# DUF192 domain minibinder: what each mutation does at the interface

The binder covers a patch of the target built from two kinds of surface: the exposed face of a strand, lined with threonines and aliphatic side chains, and a set of loops around it that offer aromatic rings, prolines, an arginine and open backbone. The target is a DUF192 domain-containing protein from Verrucomicrobiota, and the binder is a 94-residue minibinder. A structure prediction model produces all the structures and binding outcomes described here; none of them is measured.

Target sequence: MAVIGVLNMTNAMRFSVWICALFSAGALWAQTAAQPTLPTVKLTINGKALTAEVADDNTERATGLMFREKLAEDSGMLFVMPQVDEATFWMRNTLIPLSVAYIDPTGTILEIHEMKPRDETPIRSKFPYVAYALEMDKGWFEKKGILPGDRIIGLPAAPR

Starting binder sequence: DEDEYDISEEELEEFADKYKSASEEEKKKFYMRIANKAKKEAKKQGIEVDPKTIKIEIAKTKDGVFVNIKFKDKDGKRYLGIFAKGRMDINPLD

Here is the predicted structure of the unmutated complex.
């Protein structure tokens, strides 16, 4: 799992790190097991299909893929950000290696990062345009030939 | 600075709202303004845009309108520009 930061105040690092701390001020109890399977969406990138669980509230985003021991083939988690802003992810309590794509409101992949299990080093987006994040097994994007600039089709909560 | 009122957020919102009903000439004019703004910003960063490669997509969200501008420089290097919230940011993709 990665902790998601949302900046609506100009202090993205403090906000993203402290979203986890603010929600878990003495409440780390809620993050002791994997969350139940969330509703899924079908996505396509360059004709490559995937199925993603959709995390779109604060608890679902904060838990993410924590404690999951595997992902099914071509499966991952799509994080729907509450605002279009800077995003920050980390791998606290996350047992499997993942890649995260940061995605703008048009569905365009801005950045792809590889993340190591349990690595709490924050991975901040370069610019404040992240509307979605997609976590897949580490290397999935590279294996499919997917690069920054590619567009994701099928995203929920279409921009207006 | 000199780019801040080439396209206001108000104009961008208006264009996004009436896109389906806009004539091809109106669309072309507005896309050209976006392309010119991207070229000016790229030039400030030492990037020579190949104008034939410019592709523009527009997304309207509850947080505003976001413009995605994909292009290449003269050497074929790929870039992504995002125009939103009064800012044009350009990122290399290669």
């Amino acid at each position: 799992m990665a902790v998601i930061g949302v900046l609506n105040m100009t202090n993205a690092m403090r906000f993203s790190v402290w979203i986890c701390a603010l929600f878990s001020a003495g409440a780390l109890w809620a993050q002791t097991a994997a969350q139940p399977t969330l509703p899924t969406v079908k996505l396509t990138i360059n004709g490559k299909a995937l199925t993603a669980e959709v995390a779109d509230d604060n608890t679902e985003r904060a838990t993410g893929l924590m404690f999951r021991e595997k992902l099914a083939e071509d499966s991952g988690m799509l994080f729907v950000m509450p605002q279009v802003d800077e995003a920050t992810f980390w791998m606290r309590n996350t047992l499997i290696p993942l890649s995260v794509a940061y995605i703008d409101p048009t569905g365009t992949i801005l950045e792809i990062h590889e993340m190591k299990p349990r690595d709490e080093t924050p991975i901040r987006s370069k610019f404040p345009y992240v509307a979605y994040a997609l976590e897949m097994d580490k290397g999935w994007f590279e294996k499919k030939g997917i690069l920054p600039g590619d567009r994701i089709i099928g995203l929920p909560a279409a921009p207006r | 600075d000199e780019d801040e009122y080439d396209i206001s957020e108000e104009e961008l919102e208006e264009f996004a709202d009436k896109y389906k009903s806009a004539s091809e000439e109106e669309k072309k004019k507005f896309y050209m303004r976006i392309a010119n703004k991207a070229k000016k910003e790229a030039k400030k960063q030492g990037i020579e845009v190949d104008p034939k490669t410019i592709k523009i997509e527009i997304a309207k969200t509850k947080d505003g309108v976001f413009v995605n501008i994909k292009f290449k420089d003269k050497d074929g290097k790929r870039y992504l520009g995002i125009f939103a919230k009064g800012r044009m940011d350009i990122n290399p993709l290669d």

On the target, the strand residues are Asp104, Thr108, Ile109 and Leu110, with Pro105 and Thr106 in a loop beside them. Further loops contribute Val84, the run from Lys126 to Tyr129, the run from Leu147 to Gly149, Arg151, and Ala157 with Ala158.

The binder meets this patch with four strands and their connecting loops. In the starting design, Glu57 on strand 1 forms a salt bridge with the target's Arg151, while Phe66 on strand 2 lies against Val84, Pro105 and Tyr129. Asn68 hydrogen-bonds to Asp104 and Thr108, and Asp89 on strand 4 hydrogen-bonds to Tyr129. This design is the first baseline. Each later design is compared with the baseline of the moment and replaces it only if it is predicted to bind better.

## 1. T61N

T61N yields a binder that, compared to the baseline, is predicted to grip the target less firmly. Residue 61 sits in the loop between strands 1 and 2, where the baseline's threonine rests on the target's Pro105. The model does not settle on a reliable placement for the asparagine design, so its new contacts cannot be read. One possible reason is that asparagine, lacking threonine's methyl group, is a more polar partner for a proline. The baseline keeps Thr61.

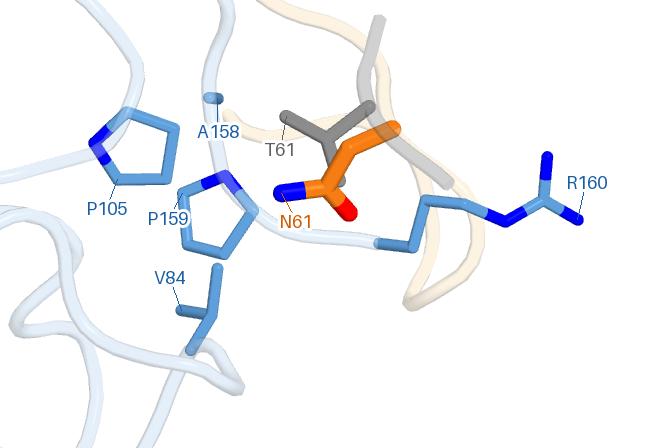
T61N in close-up, with the old side chain in gray, the new one in orange and the target's Val84, Pro105, Ala158, Pro159 and Arg160 in blue. In every panel, a dashed line is a polar contact in that particular model; some don't hold up in repeat predictions, and the text doesn't count them.

## 2. T61N with D89Y

The predicted interaction made by the T61N and D89Y variant loses a great deal of strength against the baseline. Asp89, on strand 4, touches the target's Phe127 and Tyr129 and hydrogen-bonds to Tyr129; Thr61 again starts out against Pro105. The placement is once more too uncertain to show what either new side chain does. T61N alone is already predicted to be worse, though by less, so tyrosine at 89 is under suspicion but not isolated. The baseline is unchanged.

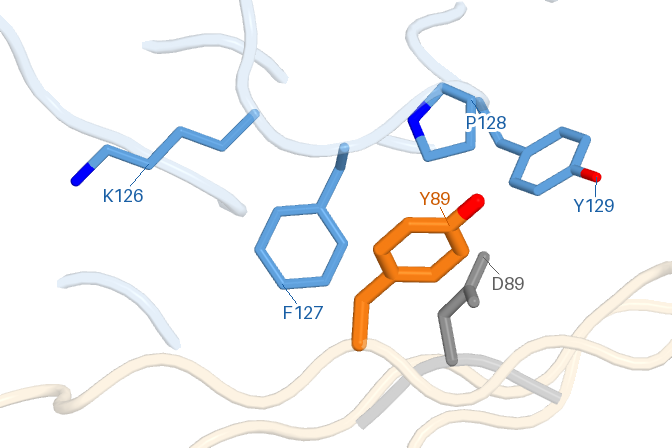
D89Y in close-up, with the target's Lys126, Phe127, Pro128 and Tyr129.

## 3. D63E

When D63E is applied, contact with the target is predicted to weaken. Asp63 lies in the same loop as residue 61, where its side chain hydrogen-bonds to the backbone of the target's Val84 and also rests against that residue. Glutamate keeps the negative charge but is longer, which may not suit a spot already filled by the shorter acid. No dependable new contacts can be read for it. The baseline keeps Asp63.

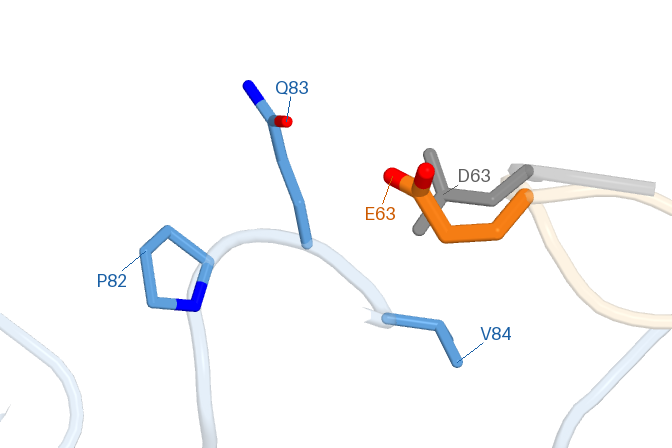
D63E in close-up, the variant laid onto the earlier design's pose, with the target's Pro82, Gln83 and Val84.

## 4. R78K

R78K yields a binder that, compared to the baseline, is expected to hold the target less firmly. Arg78 is on strand 3 and only grazes the target's Leu147 and Pro148, so little contact is visibly at stake. Lysine retains the positive charge, which suggests that charge alone does not account for arginine's value here. The lysine design has no trustworthy placement, and the contacts do not explain the loss further. The baseline keeps Arg78.

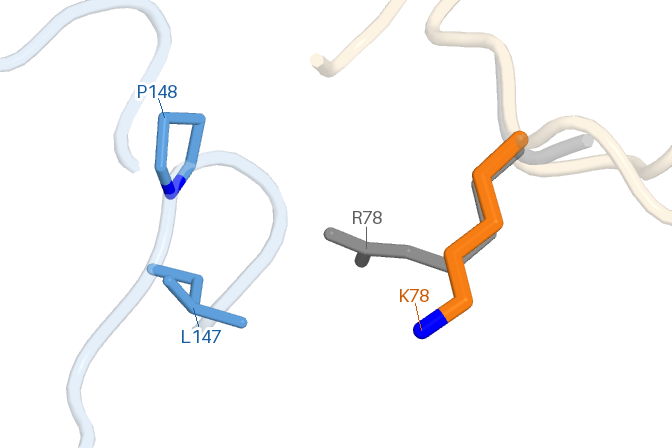
R78K in close-up, the variant laid onto the earlier design's pose, with the target's Leu147 and Pro148.

## 5. F66I

The predicted interaction made by the F66I variant loses much of its strength against the baseline. Phe66, on strand 2, lies against three target residues at once: Val84, Pro105 and Tyr129. Isoleucine is also greasy, but it is smaller and has no aromatic ring, so it probably cannot cover the same surface. Its own contacts cannot be read with confidence. The baseline keeps Phe66.

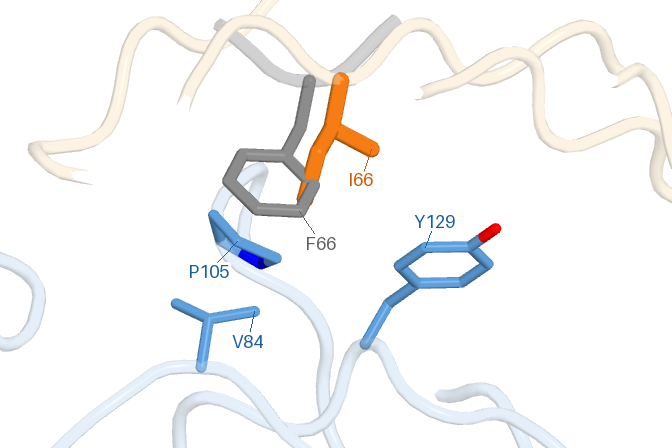
F66I in close-up, with the target's Val84, Pro105 and Tyr129.

## 6. N68H with N91G

When N68H and N91G are applied together, contact with the target is predicted to strengthen. On strand 2, Asn68 hydrogen-bonds to the target's Asp104 and Thr108 and touches Thr106. His68 keeps the bond to Asp104, gives up the one to Thr108, and rests on both threonines. On strand 4, Asn91 packs against Phe127, whereas Gly91 merely grazes Lys126 and Phe127.

Thr61 and Phe66 also gain contact with Thr106, and Asp63 with Pro105. Histidine's larger ring may help by covering more of the threonine surface, but the two mutations are not separated. Both enter the new baseline.

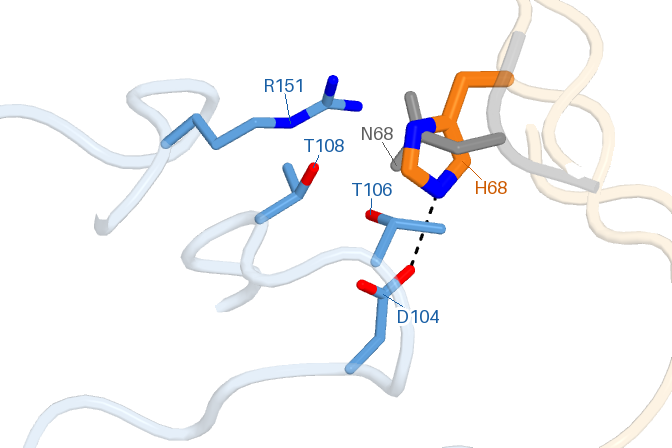
N68H in close-up, with the target's Asp104, Thr106, Thr108 and Arg151.

## 7. D63N with G91N

D63N and G91N together yield a binder that, compared to the baseline, is predicted to grip the target less firmly. Asn63 still touches Val84 and Pro105 and adds a hydrogen bond to the backbone of the target's Pro159. Asn91, a return to the starting residue, again packs on Lys126 and Phe127. Elsewhere, Leu93 loses its contact with Gly149.

The local contacts therefore grow while the prediction falls. Loss of the negative charge at 63 may matter, but the paired change at 91 leaves this open. The baseline keeps Asp63 and Gly91.

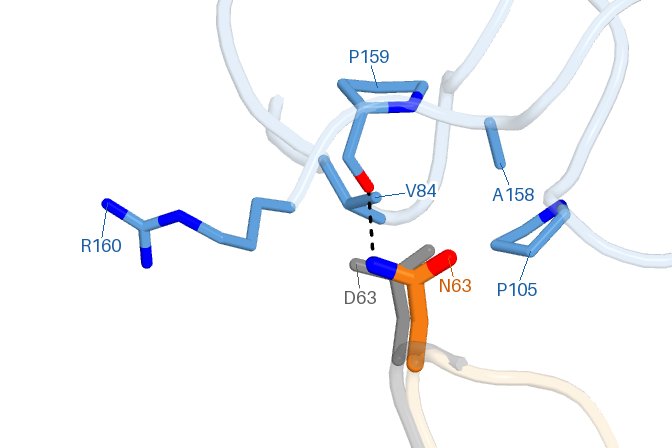
D63N in close-up, with the target's Val84, Pro105, Ala158, Pro159 and Arg160.

## 8. D89Q

The predicted interaction made by the D89Q variant loses strength against the baseline. Asp89 now touches Phe127, Pro128 and Tyr129, and hydrogen-bonds to Tyr129. Gln89 keeps that bond and the contact with Pro128 but no longer packs on either aromatic residue. The binder also shifts on the target, and His68 picks up a hydrogen bond to Thr108. A likely reason for the loss is the poorer cover over the two rings. The baseline keeps Asp89.

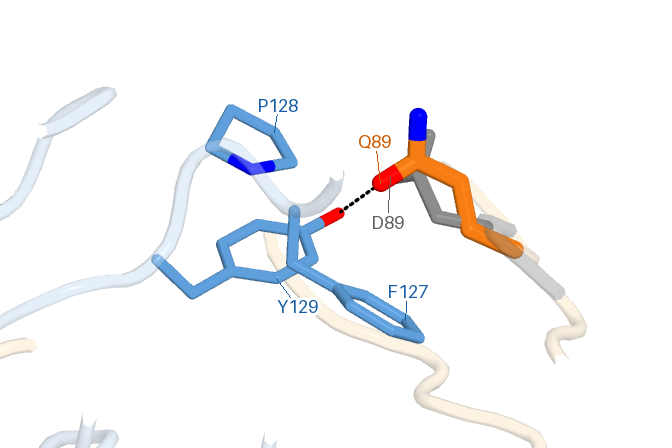
D89Q in close-up, with the target's Phe127, Pro128 and Tyr129.

## 9. A59M

When A59M is applied, contact with the target is predicted to strengthen. Residue 59 is on strand 1, where the baseline's small alanine just reaches the target's Thr106. Met59 packs on that threonine properly, probably because its side chain is longer and still nonpolar. Lys62 gains contact with Ala158, while Lys70 stops packing on Gly149 but keeps a hydrogen bond to its backbone. Met59 joins the baseline.

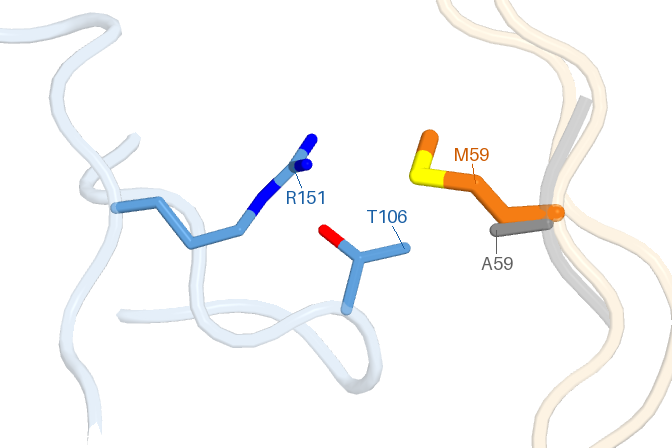
A59M in close-up, with the target's Thr106 and Arg151.

## 10. D89F

D89F yields a binder that, compared to the baseline, is predicted to grip the target more firmly. Asp89 has its hydrogen bond to Tyr129 and contacts with Phe127, Pro128 and Tyr129. Phe89 gives up the bond, keeps all three contacts and adds Lys126. The likely gain is a broad, nonpolar ring set among the target's own rings and proline. Phe89 joins the baseline.

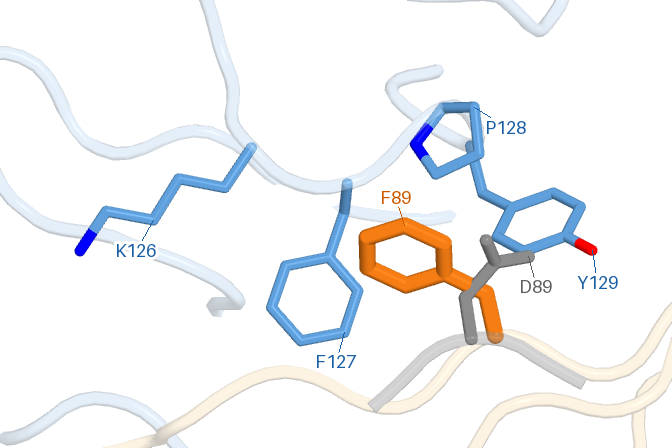
D89F in close-up, with the target's Lys126, Phe127, Pro128 and Tyr129.

## 11. K70H

The predicted interaction made by the K70H variant roughly keeps the strength of the baseline. Lys70, on strand 2, hydrogen-bonds to the backbone of the target's Gly149. His70 is shorter and makes no lasting contact with the target. The lost bond thus seems to contribute little to the prediction. With no clear gain, the baseline keeps Lys70.

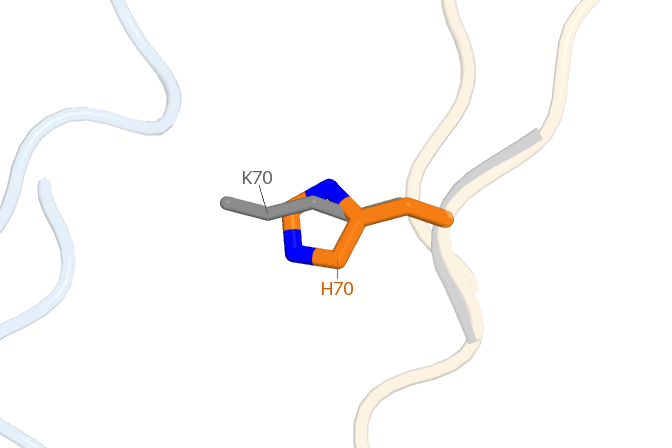
K70H in close-up, the old binder laid onto the new pose, with no target residue close enough to be drawn.

## 12. K62D

When K62D is applied, contact with the target is predicted to become stronger overall. Lys62 sits in the loop after strand 1 and packs on the target's Ala158. Asp62 is shorter, reverses the charge, and only skims Ala157 and Ala158. Direct contact at this position shrinks, so the contacts do not explain the improvement. Asp62 joins the baseline.

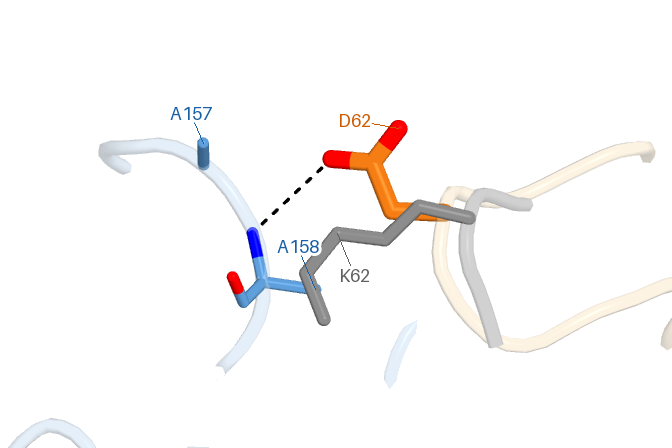
K62D in close-up, with the target's Ala157 and Ala158.

## 13. R87F

R87F yields a binder that, compared to the baseline, is predicted to grip the target about as firmly. Arg87, on strand 4, only brushes Tyr129. In the variant, the backbone of Phe87 hydrogen-bonds to Tyr129, but its aromatic side chain adds no listed contact. That may be why the swap changes so little. The baseline keeps Arg87.

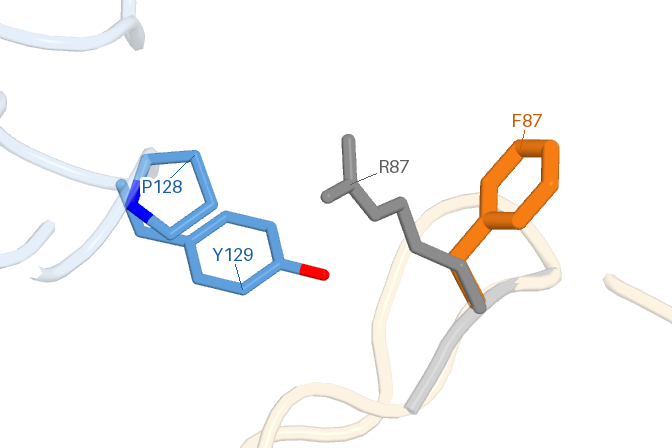
R87F in close-up, with the target's Pro128 and Tyr129.

## 14. L80F

The predicted interaction made by the L80F variant loses a large part of its strength against the baseline. Leu80, on strand 3, packs on Phe127. Phe80 keeps that contact and adds Thr108 and Leu110, and neighboring Ile82 and Ala84 gain contacts too. In exchange, Asp63 loses Pro105, Arg78 loses its hydrogen bond to the backbone of Pro148, and Leu93 loses Gly149. The bulkier ring may disturb the fit around it at more cost than its own contacts repay. The baseline keeps Leu80.

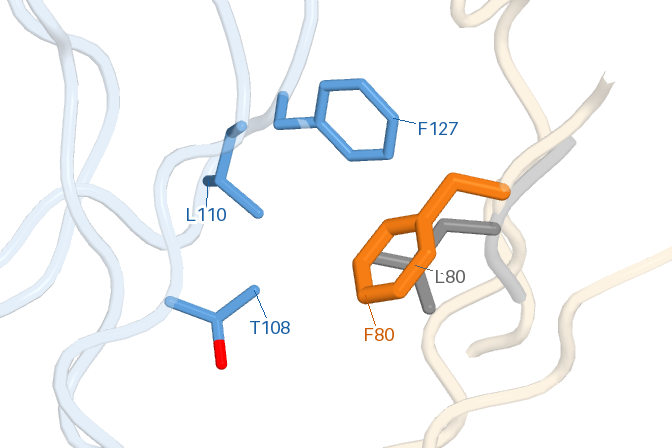
L80F in close-up, with the target's Thr108, Leu110 and Phe127.

## 15. I82M

When I82M is applied, contact with the target is predicted to weaken. Ile82, on strand 3, packs on Phe127 and Tyr129. Met82 keeps Tyr129 and reaches Asp104 and Leu110, but loses Phe127. Its longer, more flexible side chain may be a poorer match for the aromatic pair. The baseline keeps Ile82.

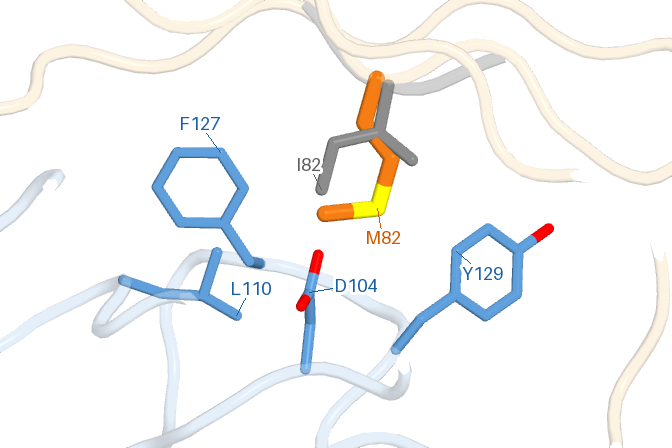
I82M in close-up, with the target's Asp104, Leu110, Phe127 and Tyr129.

## The best design

The best design is the K62D binder, which carries A59M, K62D, N68H, D89F and N91G together. It is predicted to bind far better than the starting design, and its modelled interface is confident.

Final binder sequence: DEDEYDISEEELEEFADKYKSASEEEKKKFYMRIANKAKKEAKKQGIEVDPKTIKIEIMKTDDGVFVHIKFKDKDGKRYLGIFAKGRMFIGPLD

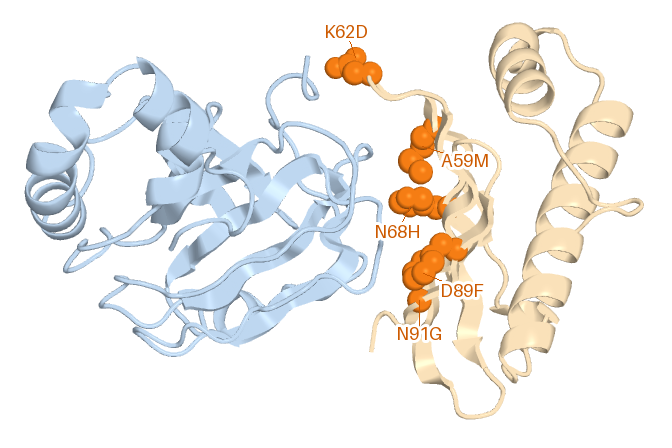
The whole final complex, with the target in pale blue, the binder in pale orange and the side chains that differ from the start as orange spheres.

## What this target wants from a binder

The predictions favor broad, nonpolar cover over the target's aromatic loop. Phenylalanine at 89 does this best among the residues tried: glutamine is worse than aspartate, and tyrosine was tried only alongside T61N. Leucine at 80 and isoleucine at 82 complete this area, and the larger or longer replacements tried there are predicted to cost binding even as they reach new residues.

Around Pro105 and Thr106, the predictions favor phenylalanine at 66, methionine at 59 and threonine at 61. Histidine at 68 fits beside Asp104 and the threonines, though its benefit is not separated from that of glycine at 91.

At 63, aspartate is favored over glutamate; asparagine is doubtful, since it was tested only with a second change. Arginine at 78 is preferred to lysine. Glu57 keeps its salt bridge with Arg151 throughout the best designs but was never varied, so its importance is untested.

Positions 70 and 87 tolerate the changes tried. Aspartate at 62 helps for reasons the contacts do not show. The main thing to avoid is judging a mutation by its new contacts alone: L80F gains several, yet is predicted to be much worse.